# Fitting a nanobody to a helical Hpt domain

How can a binder cover exposed hydrocarbon while also satisfying the charges around it? This site, on an Hpt domain-containing protein from Tabrizicola, poses that problem: its helices present leucines, valine and methionine alongside arginines and acidic residues.

Target sequence: MQRIDPLPHRFDRDRFLRLIELVGPEMAPTLLAQLVADLGDCNRRMTAGCETADWALLRETSHDLIALGGSCGAMELQDLAQQLNSAAHEQDHGGLERLAPVVASQITALLALIRATPETGPVPW

Starting nanobody: QVQLQESGGGLVQPGGSLRLSCAASGTLVFILNMGWYRQAPGKERELVASIDFDGDTDYAESVEGRFTISRDNVKNTLYLQMNSLKPEDTAMYYCRDYLGRSWGQGTQVTVSS

Folding the sequences together gives this model.
Amino acid sequence: MQRIDPLPHRFDRDRFLRLIELVGPEMAPTLLAQLVADLGDCNRRMTAGCETADWALLRETSHDLIALGGSCGAMELQDLAQQLNSAAHEQDHGGLERLAPVVASQITALLALIRATPETGPVPW
Amino acid sequence: QVQLQESGGGLVQPGGSLRLSCAASGTLVFILNMGWYRQAPGKERELVASIDFDGDTDYAESVEGRFTISRDNVKNTLYLQMNSLKPEDTAMYYCRDYLGRSWGQGTQVTVSS
């Protein structure tokens, strides 16, 4: 494994590795695939919510991102998702415009990290 | 896909106790970050308690000290132990799996004299 994309900001490596260890080697591939699917879905839902000013969709999506970020050790993503949730509650268009690209960037970084995570053996990141 | 089934609700007198269960089933049984919510008639659904995979818990102020959330990863089951119940706790109680975007069907808790 040579080079990967930039890591998520404020990534808690031990928390993510504990999550993988908790589910065990039999279920880890299923967990990793589920995380990729859920993060991708959240990114798509955020994009759609921003395009249509769908505040309910944005509140739901940001709640999902808070949980995903926290579970994966992506602490900056979790904080940004909390801010996105607040912006959606306040219907803050300016806040949404500022936050959405940064949230998307952190989702992309986390996806790259998850995809680079081997089922067994040492991590390259 | 995770499917959720709540149980353990019922009618109880003030000061009584109940233990709610939420069984996760299906082809994927991950209990990574889960929570209990409740909805009283005419009110919005509110978070009651949550637990992450690391075991860190959080509680609504109205239930702290009286309710305890816990998880059995072998049985893939989430629990809510409710002690010192009050009429204000009367609601439909739901569990939710944040990673699977799943809600359970709910279990009714009624606290009345």

Every structure and binding effect described here is computed, not measured. Numbering is sequential along each chain, with no antibody scheme. Mutations are always in the binder, and each candidate is built on the running best and compared with it.

## 1. F53W

Binder Phe53, in CDR2, lies against target Arg15, Arg18, Leu19, Leu22 and Ser71. If we make F53W, do we lose affinity?

Prediction: No, we gain it. Tryptophan keeps those contacts and hydrogen-bonds to the Ser71 backbone, while binder Asn33 gains hydrogen bonds too. The broad indole, with its NH donor, probably suits this partly polar patch. F53W is carried forward.

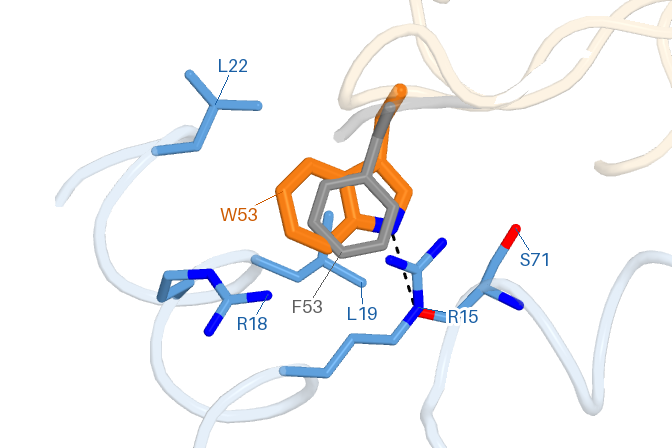
F53W, with the old side chain gray, the new one orange, and target Arg15, Arg18, Leu19, Leu22 and Ser71 blue. These views use one predicted model apiece and draw its polar contacts as dashes; the description keeps to bonds found in a majority of the models.

## 2. F30I+N33S+Y98F

In CDR1, Phe30 has no lasting contact, and Asn33 hydrogen-bonds to target Ser71 and the Ala67 backbone. Tyr98, in CDR3, rests on Ala67. How would you rate F30I+N33S+Y98F for binding?

Prediction: Beneficial, most likely. Ile30 meets target Val23, Phe98 covers Asp64 and Ala67, and Ser33 only grazes the surface. Binder Asp52 now hydrogen-bonds to Ser71. Better packing may be responsible, but no single mutation can be credited. All three are kept.

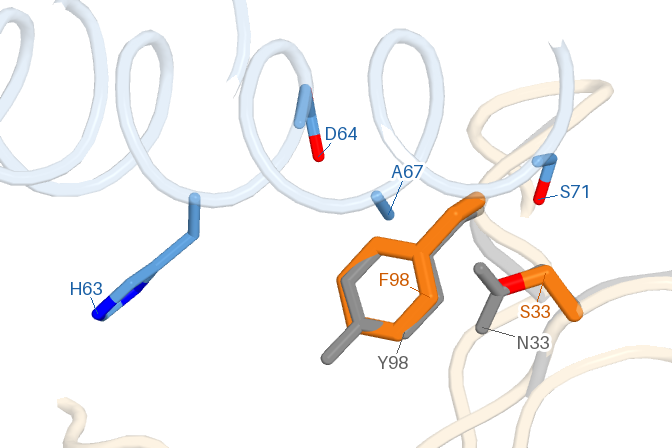
Y98F and N33S beside target His63, Asp64, Ala67 and Ser71.

## 3. L99Y

Leu99, in CDR3, nestles against target Leu31, Gln34 and Leu35. Does L99Y cost us anything in binding?

Prediction: Yes, a great deal. Tyrosine retains those neighbors and hydrogen-bonds to the target's Thr30 backbone, so the contacts do not explain the loss. The ring may be too bulky here.

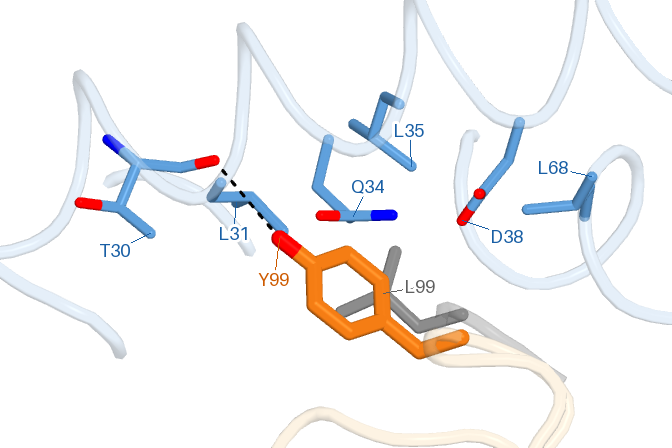
L99Y among target Thr30, Leu31, Gln34, Leu35, Asp38 and Leu68.

## 4. W53G+L99H+G100R

Trp53 covers the patch around target Leu19, Leu99 contacts Leu31, Gln34 and Leu35, and Gly100 skims Gln34 and Asp38. True or false: W53G+L99H+G100R would outbind the running best.

Prediction: False, it would fall far short. No reliable binding arrangement emerges. Removing the indole is a plausible cause, but the three effects cannot be separated.

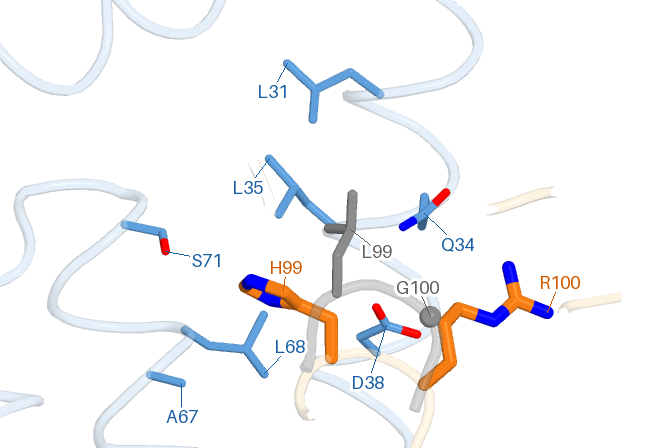
L99H and G100R with target Leu31, Gln34, Leu35, Asp38 and Leu68.

## 5. W53F

Trp53 touches target Arg15, Arg18, Leu19 and Leu22 and bonds to the Ser71 backbone. If we revert it with W53F, do we lose affinity?

Prediction: Yes, affinity falls. Phenylalanine keeps the arginines and Leu22 but loses Leu19 and Ser71. This supports the idea that the indole's reach and NH matter.

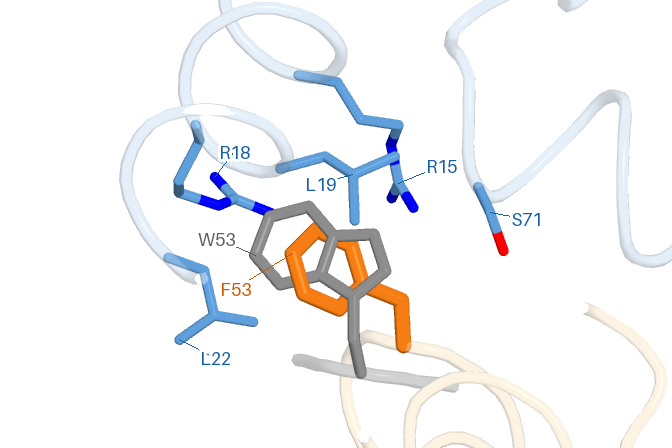
W53F against target Arg15, Arg18, Leu19, Leu22 and Ser71.

## 6. V29R

Val29, in CDR1, has no persistent partner on the target. Rate V29R as a change to binding.

Prediction: Probably beneficial. Arginine finds no stable partner either, so direct contacts leave the gain unexplained. Binder Arg101 does lose its proximity to target Arg45, possibly easing repulsion. V29R joins the running best.

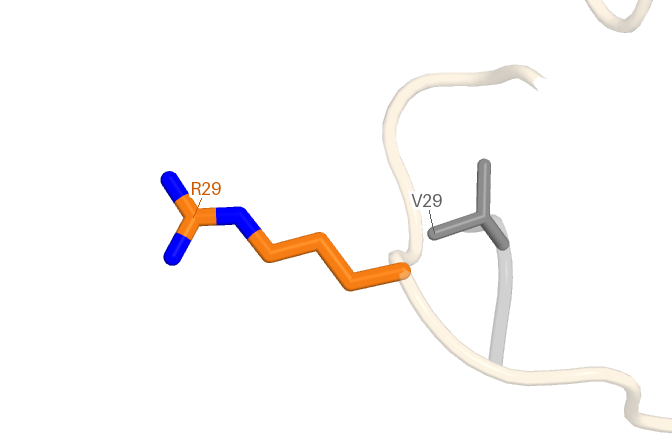
V29R, with no target residue near enough to draw.

## 7. L99G

Leu99 packs against target Leu31, Gln34 and Leu35, and its backbone hydrogen-bonds to Gln34. Is there a binding cost to L99G?

Prediction: No, it gains binding. Glycine merely brushes target Asp38, Asp64 and Leu68, but CDR1 rearranges its contacts. Arg29 now lies along Gln34 and forms a salt bridge with Asp38, while Ile30 trades Leu22 for Met27. Removing bulk may let the loops settle, consistent with tyrosine's poor showing. L99G is carried forward.

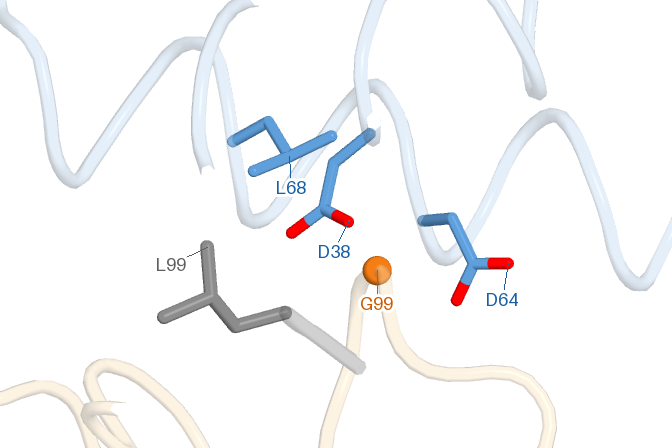
L99G near target Asp38, Asp64 and Leu68, with the old binder laid onto the new pose.

## 8. L28T

Leu28, in CDR1, now only grazes target Thr30. True or false: L28T would bind better than the running best.

Prediction: False, the two would roughly tie. Threonine makes no lasting contact, and leucine apparently had little to give up. Leu28 stays.

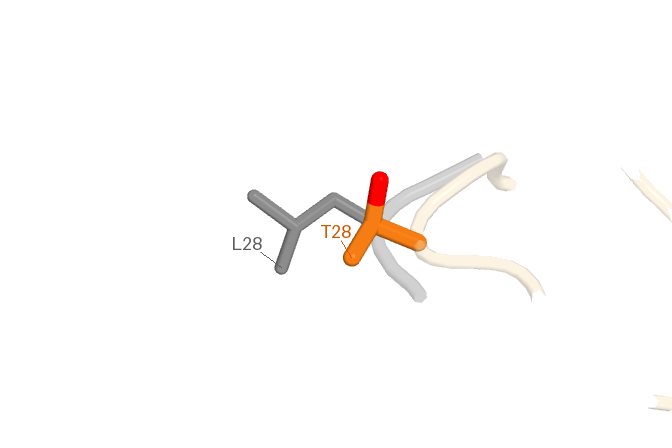
L28T, with no target residue within drawing range.

## 9. D52S

Asp52, in CDR2, forms a salt bridge with target Arg15 and a hydrogen bond with Ser71. Do we lose affinity with D52S?

Prediction: No, affinity is about the same. Serine hardly reaches Arg15, but binder Ser33 picks up a bond to Ser71, perhaps compensating. Asp52 stays.

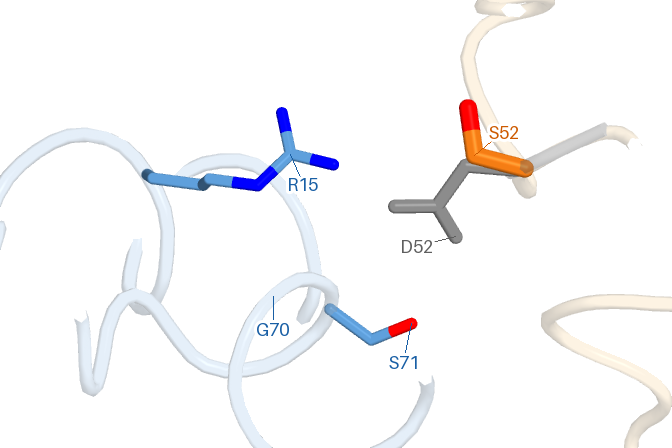
D52S beside target Arg15, Gly70 and Ser71.

## 10. L28E

Leu28 sits at the rim, just reaching target Thr30. How does L28E rate for binding?

Prediction: Neutral, most likely. Glutamate touches Thr30 just as lightly, and its charge can presumably remain in water. The running best is unchanged.

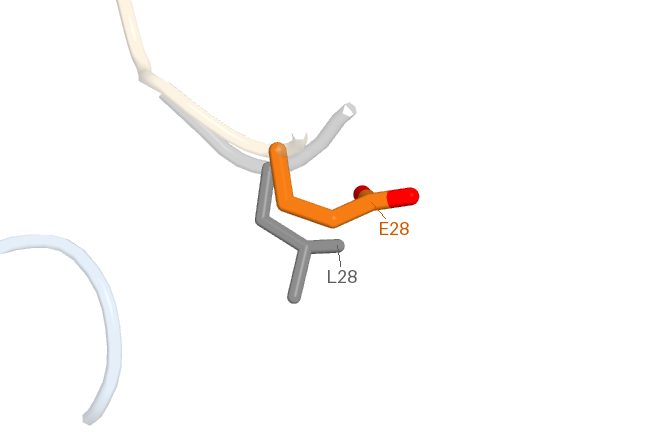
L28E, shown without target residues because none is close enough.

## 11. S33L

Ser33 lightly contacts target Ala67 and Ser71. Does S33L cost us binding?

Prediction: Yes, heavily. Leucine presses on Ala67, while binder Asp52 loses Ser71 and framework Leu47 loses target His63. A bulky nonpolar group probably fits poorly where serine and asparagine can sit.

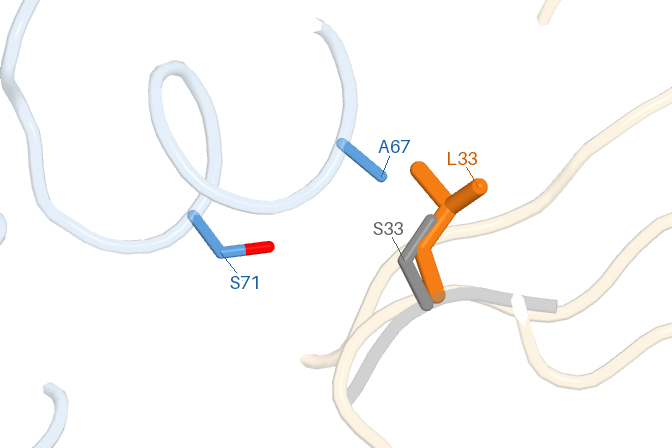
S33L facing target Ala67 and Ser71.

## 12. I30Y

Ile30 rests on target Met27, Thr30 and Leu31, with a backbone hydrogen bond to Gln34. True or false: I30Y would outperform the running best in binding.

Prediction: False, it would badly underperform. Tyrosine holds none of these contacts, and binder Leu32 and Phe98 each lose one. Phenylalanine also found no partner here, suggesting that rings do not fit.

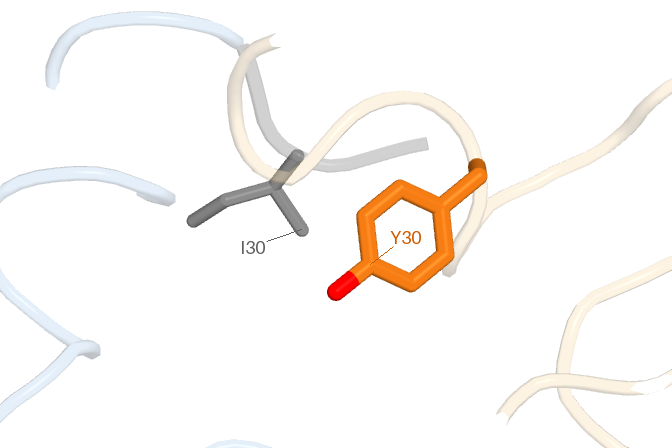
I30Y, with the old binder laid onto the new pose and no target residue close enough to draw.

## 13. I30L

Ile30 covers target Met27, Thr30 and Leu31 and bonds to Gln34 through its backbone. If we make I30L, does affinity drop?

Prediction: No, affinity is kept. Leucine reproduces every contact, so aliphatic character and size seem to matter more than branching. Ile30 stays.

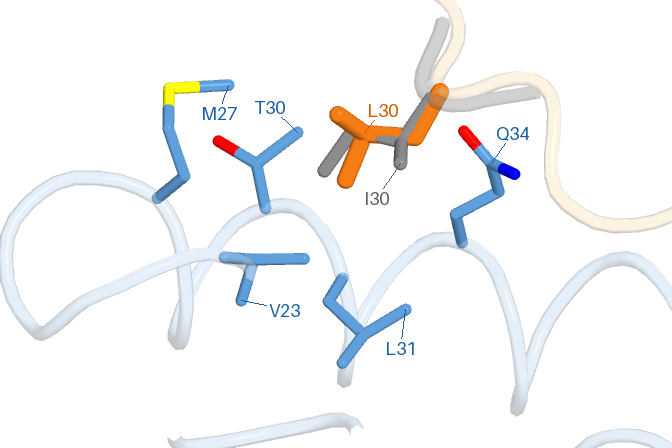
I30L with target Val23, Met27, Thr30, Leu31 and Gln34.

## 14. D54E

Asp54, in CDR2, pairs with target Arg15. Rate the effect of D54E on binding.

Prediction: Most likely neutral. The longer glutamate bridges both Arg15 and Arg18, but binder Leu32 and Asp52 lose touch with target Ser71. These changes may cancel. Asp54 stays.

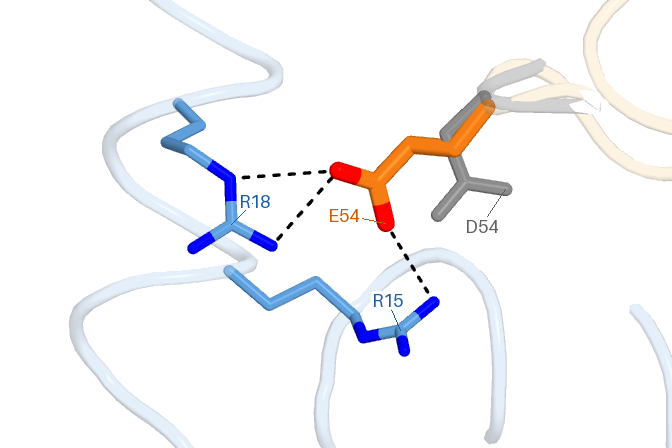
D54E beside target Arg15 and Arg18.

## 15. R96S

Arg96, in CDR3, forms salt bridges with target Glu60 and Asp64, though it lies near Arg45. Does R96S cost anything in binding?

Prediction: Yes, much binding is lost. Serine engages nothing, the nanobody shifts, and its Arg29 and Ile30 lose packing. The long, positive side chain probably anchors the binder to this acidic pair.

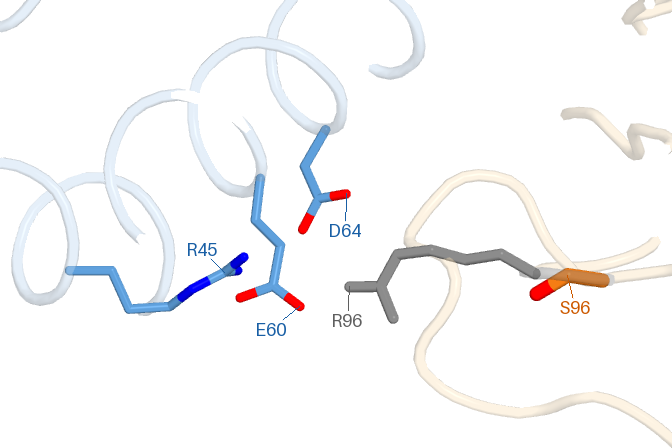
R96S with target Arg45, Glu60 and Asp64.

## 16. L32N

Leu32, in CDR1, sits against target Leu19, Leu31 and Ser71. True or false: L32N would beat the running best at binding.

Prediction: False, it would do far worse. Asparagine keeps no stable contact, and binder Ile30 loses its bond to target Gln34. Although similar in size, the amide is probably too polar to lie between leucines.

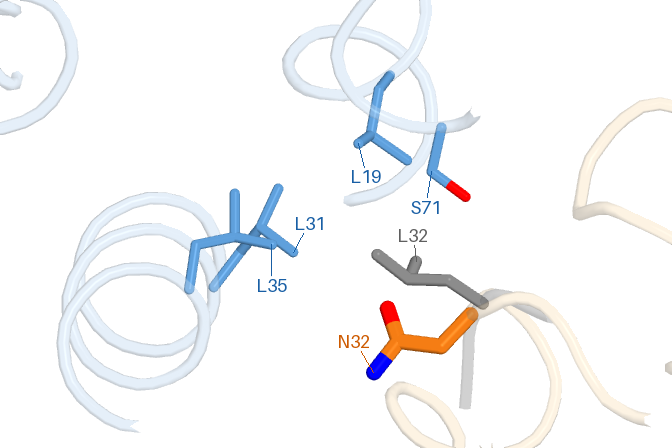
L32N among target Leu19, Leu31, Leu35 and Ser71.

## 17. R101D

Arg101, in CDR3, pairs with target Asp41 but also lies against the positive Arg45. If we reverse its charge with R101D, do we lose affinity?

Prediction: No, affinity holds. Aspartate engages neither residue, so attraction and repulsion may have been roughly balanced. Arg101 stays.

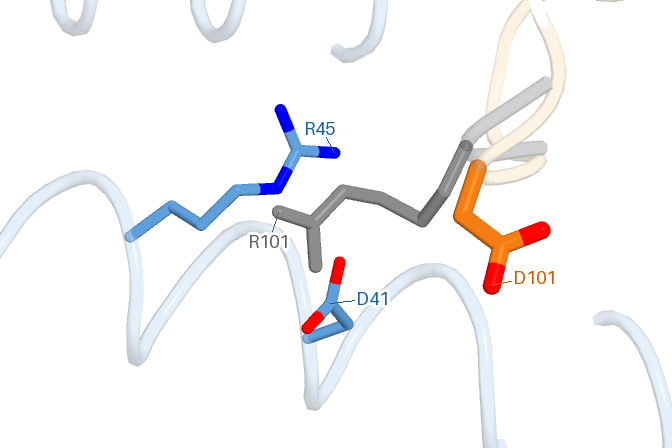
R101D near target Asp41 and Arg45.

## 18. G100R

Gly100, in CDR3, makes no regular contact with the target. How would you rate G100R for binding?

Prediction: Neutral, in all likelihood. Arginine just reaches target Asp64, while binder Arg101 loses its bridge to Asp41. The position seems to tolerate a large side chain without profiting from it. Gly100 stays.

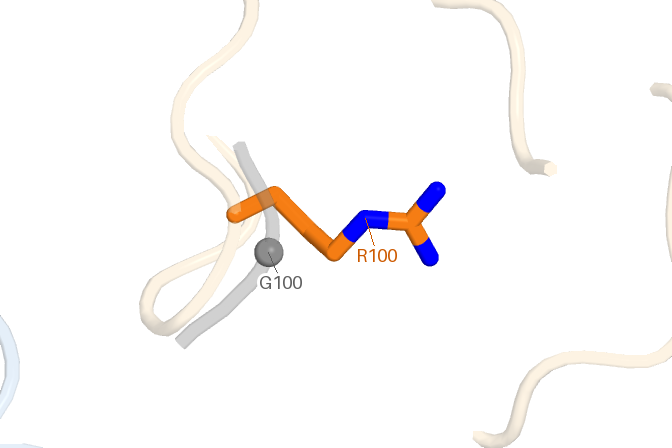
G100R, with no target residue sufficiently close to draw.

## What this target wants

The best design is candidate 7, which carries V29R+F30I+N33S+F53W+Y98F+L99G. It has a confidently modelled interface and is predicted to bind far better than the starting nanobody.

Final sequence: QVQLQESGGGLVQPGGSLRLSCAASGTLRIILSMGWYRQAPGKERELVASIDWDGDTDYAESVEGRFTISRDNVKNTLYLQMNSLKPEDTAMYYCRDFGGRSWGQGTQVTVSS

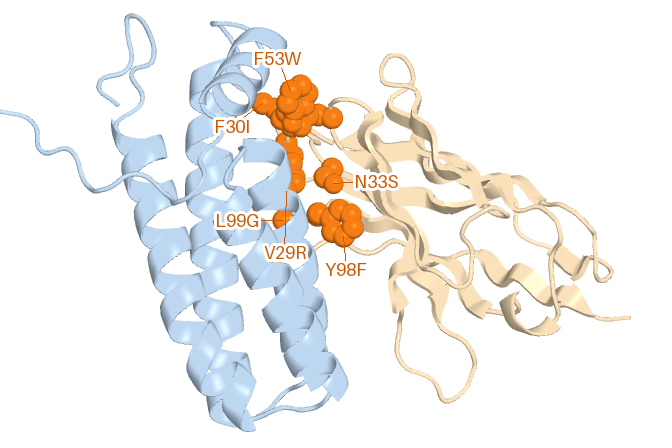
The final complex, with the target pale blue, the binder pale orange and side chains that differ from the start as orange spheres.

The predictions favor tryptophan at binder position 53, spanning target Leu19 and Leu22 and bonding to the Ser71 backbone. They favor isoleucine or leucine at 30 and leucine at 32 over the hydrophobic stretch around target Leu31, and arginine at 96 against Glu60 and Asp64. Glycine at 99 and arginine at 29 are also favored, the arginine reaching target Asp38 once Leu99 is gone.

Binder Phe98 and framework Tyr37 and Leu47 surround target His63, though their individual contributions are untested. Positions 28, 52, 54, 100 and 101 tolerate the single mutations tried, so a salt bridge is not automatically essential.

The predictions argue against tyrosine at 30 or 99, leucine in place of the small Ser33, a polar amide at 32, and shrinking Trp53 or Arg96.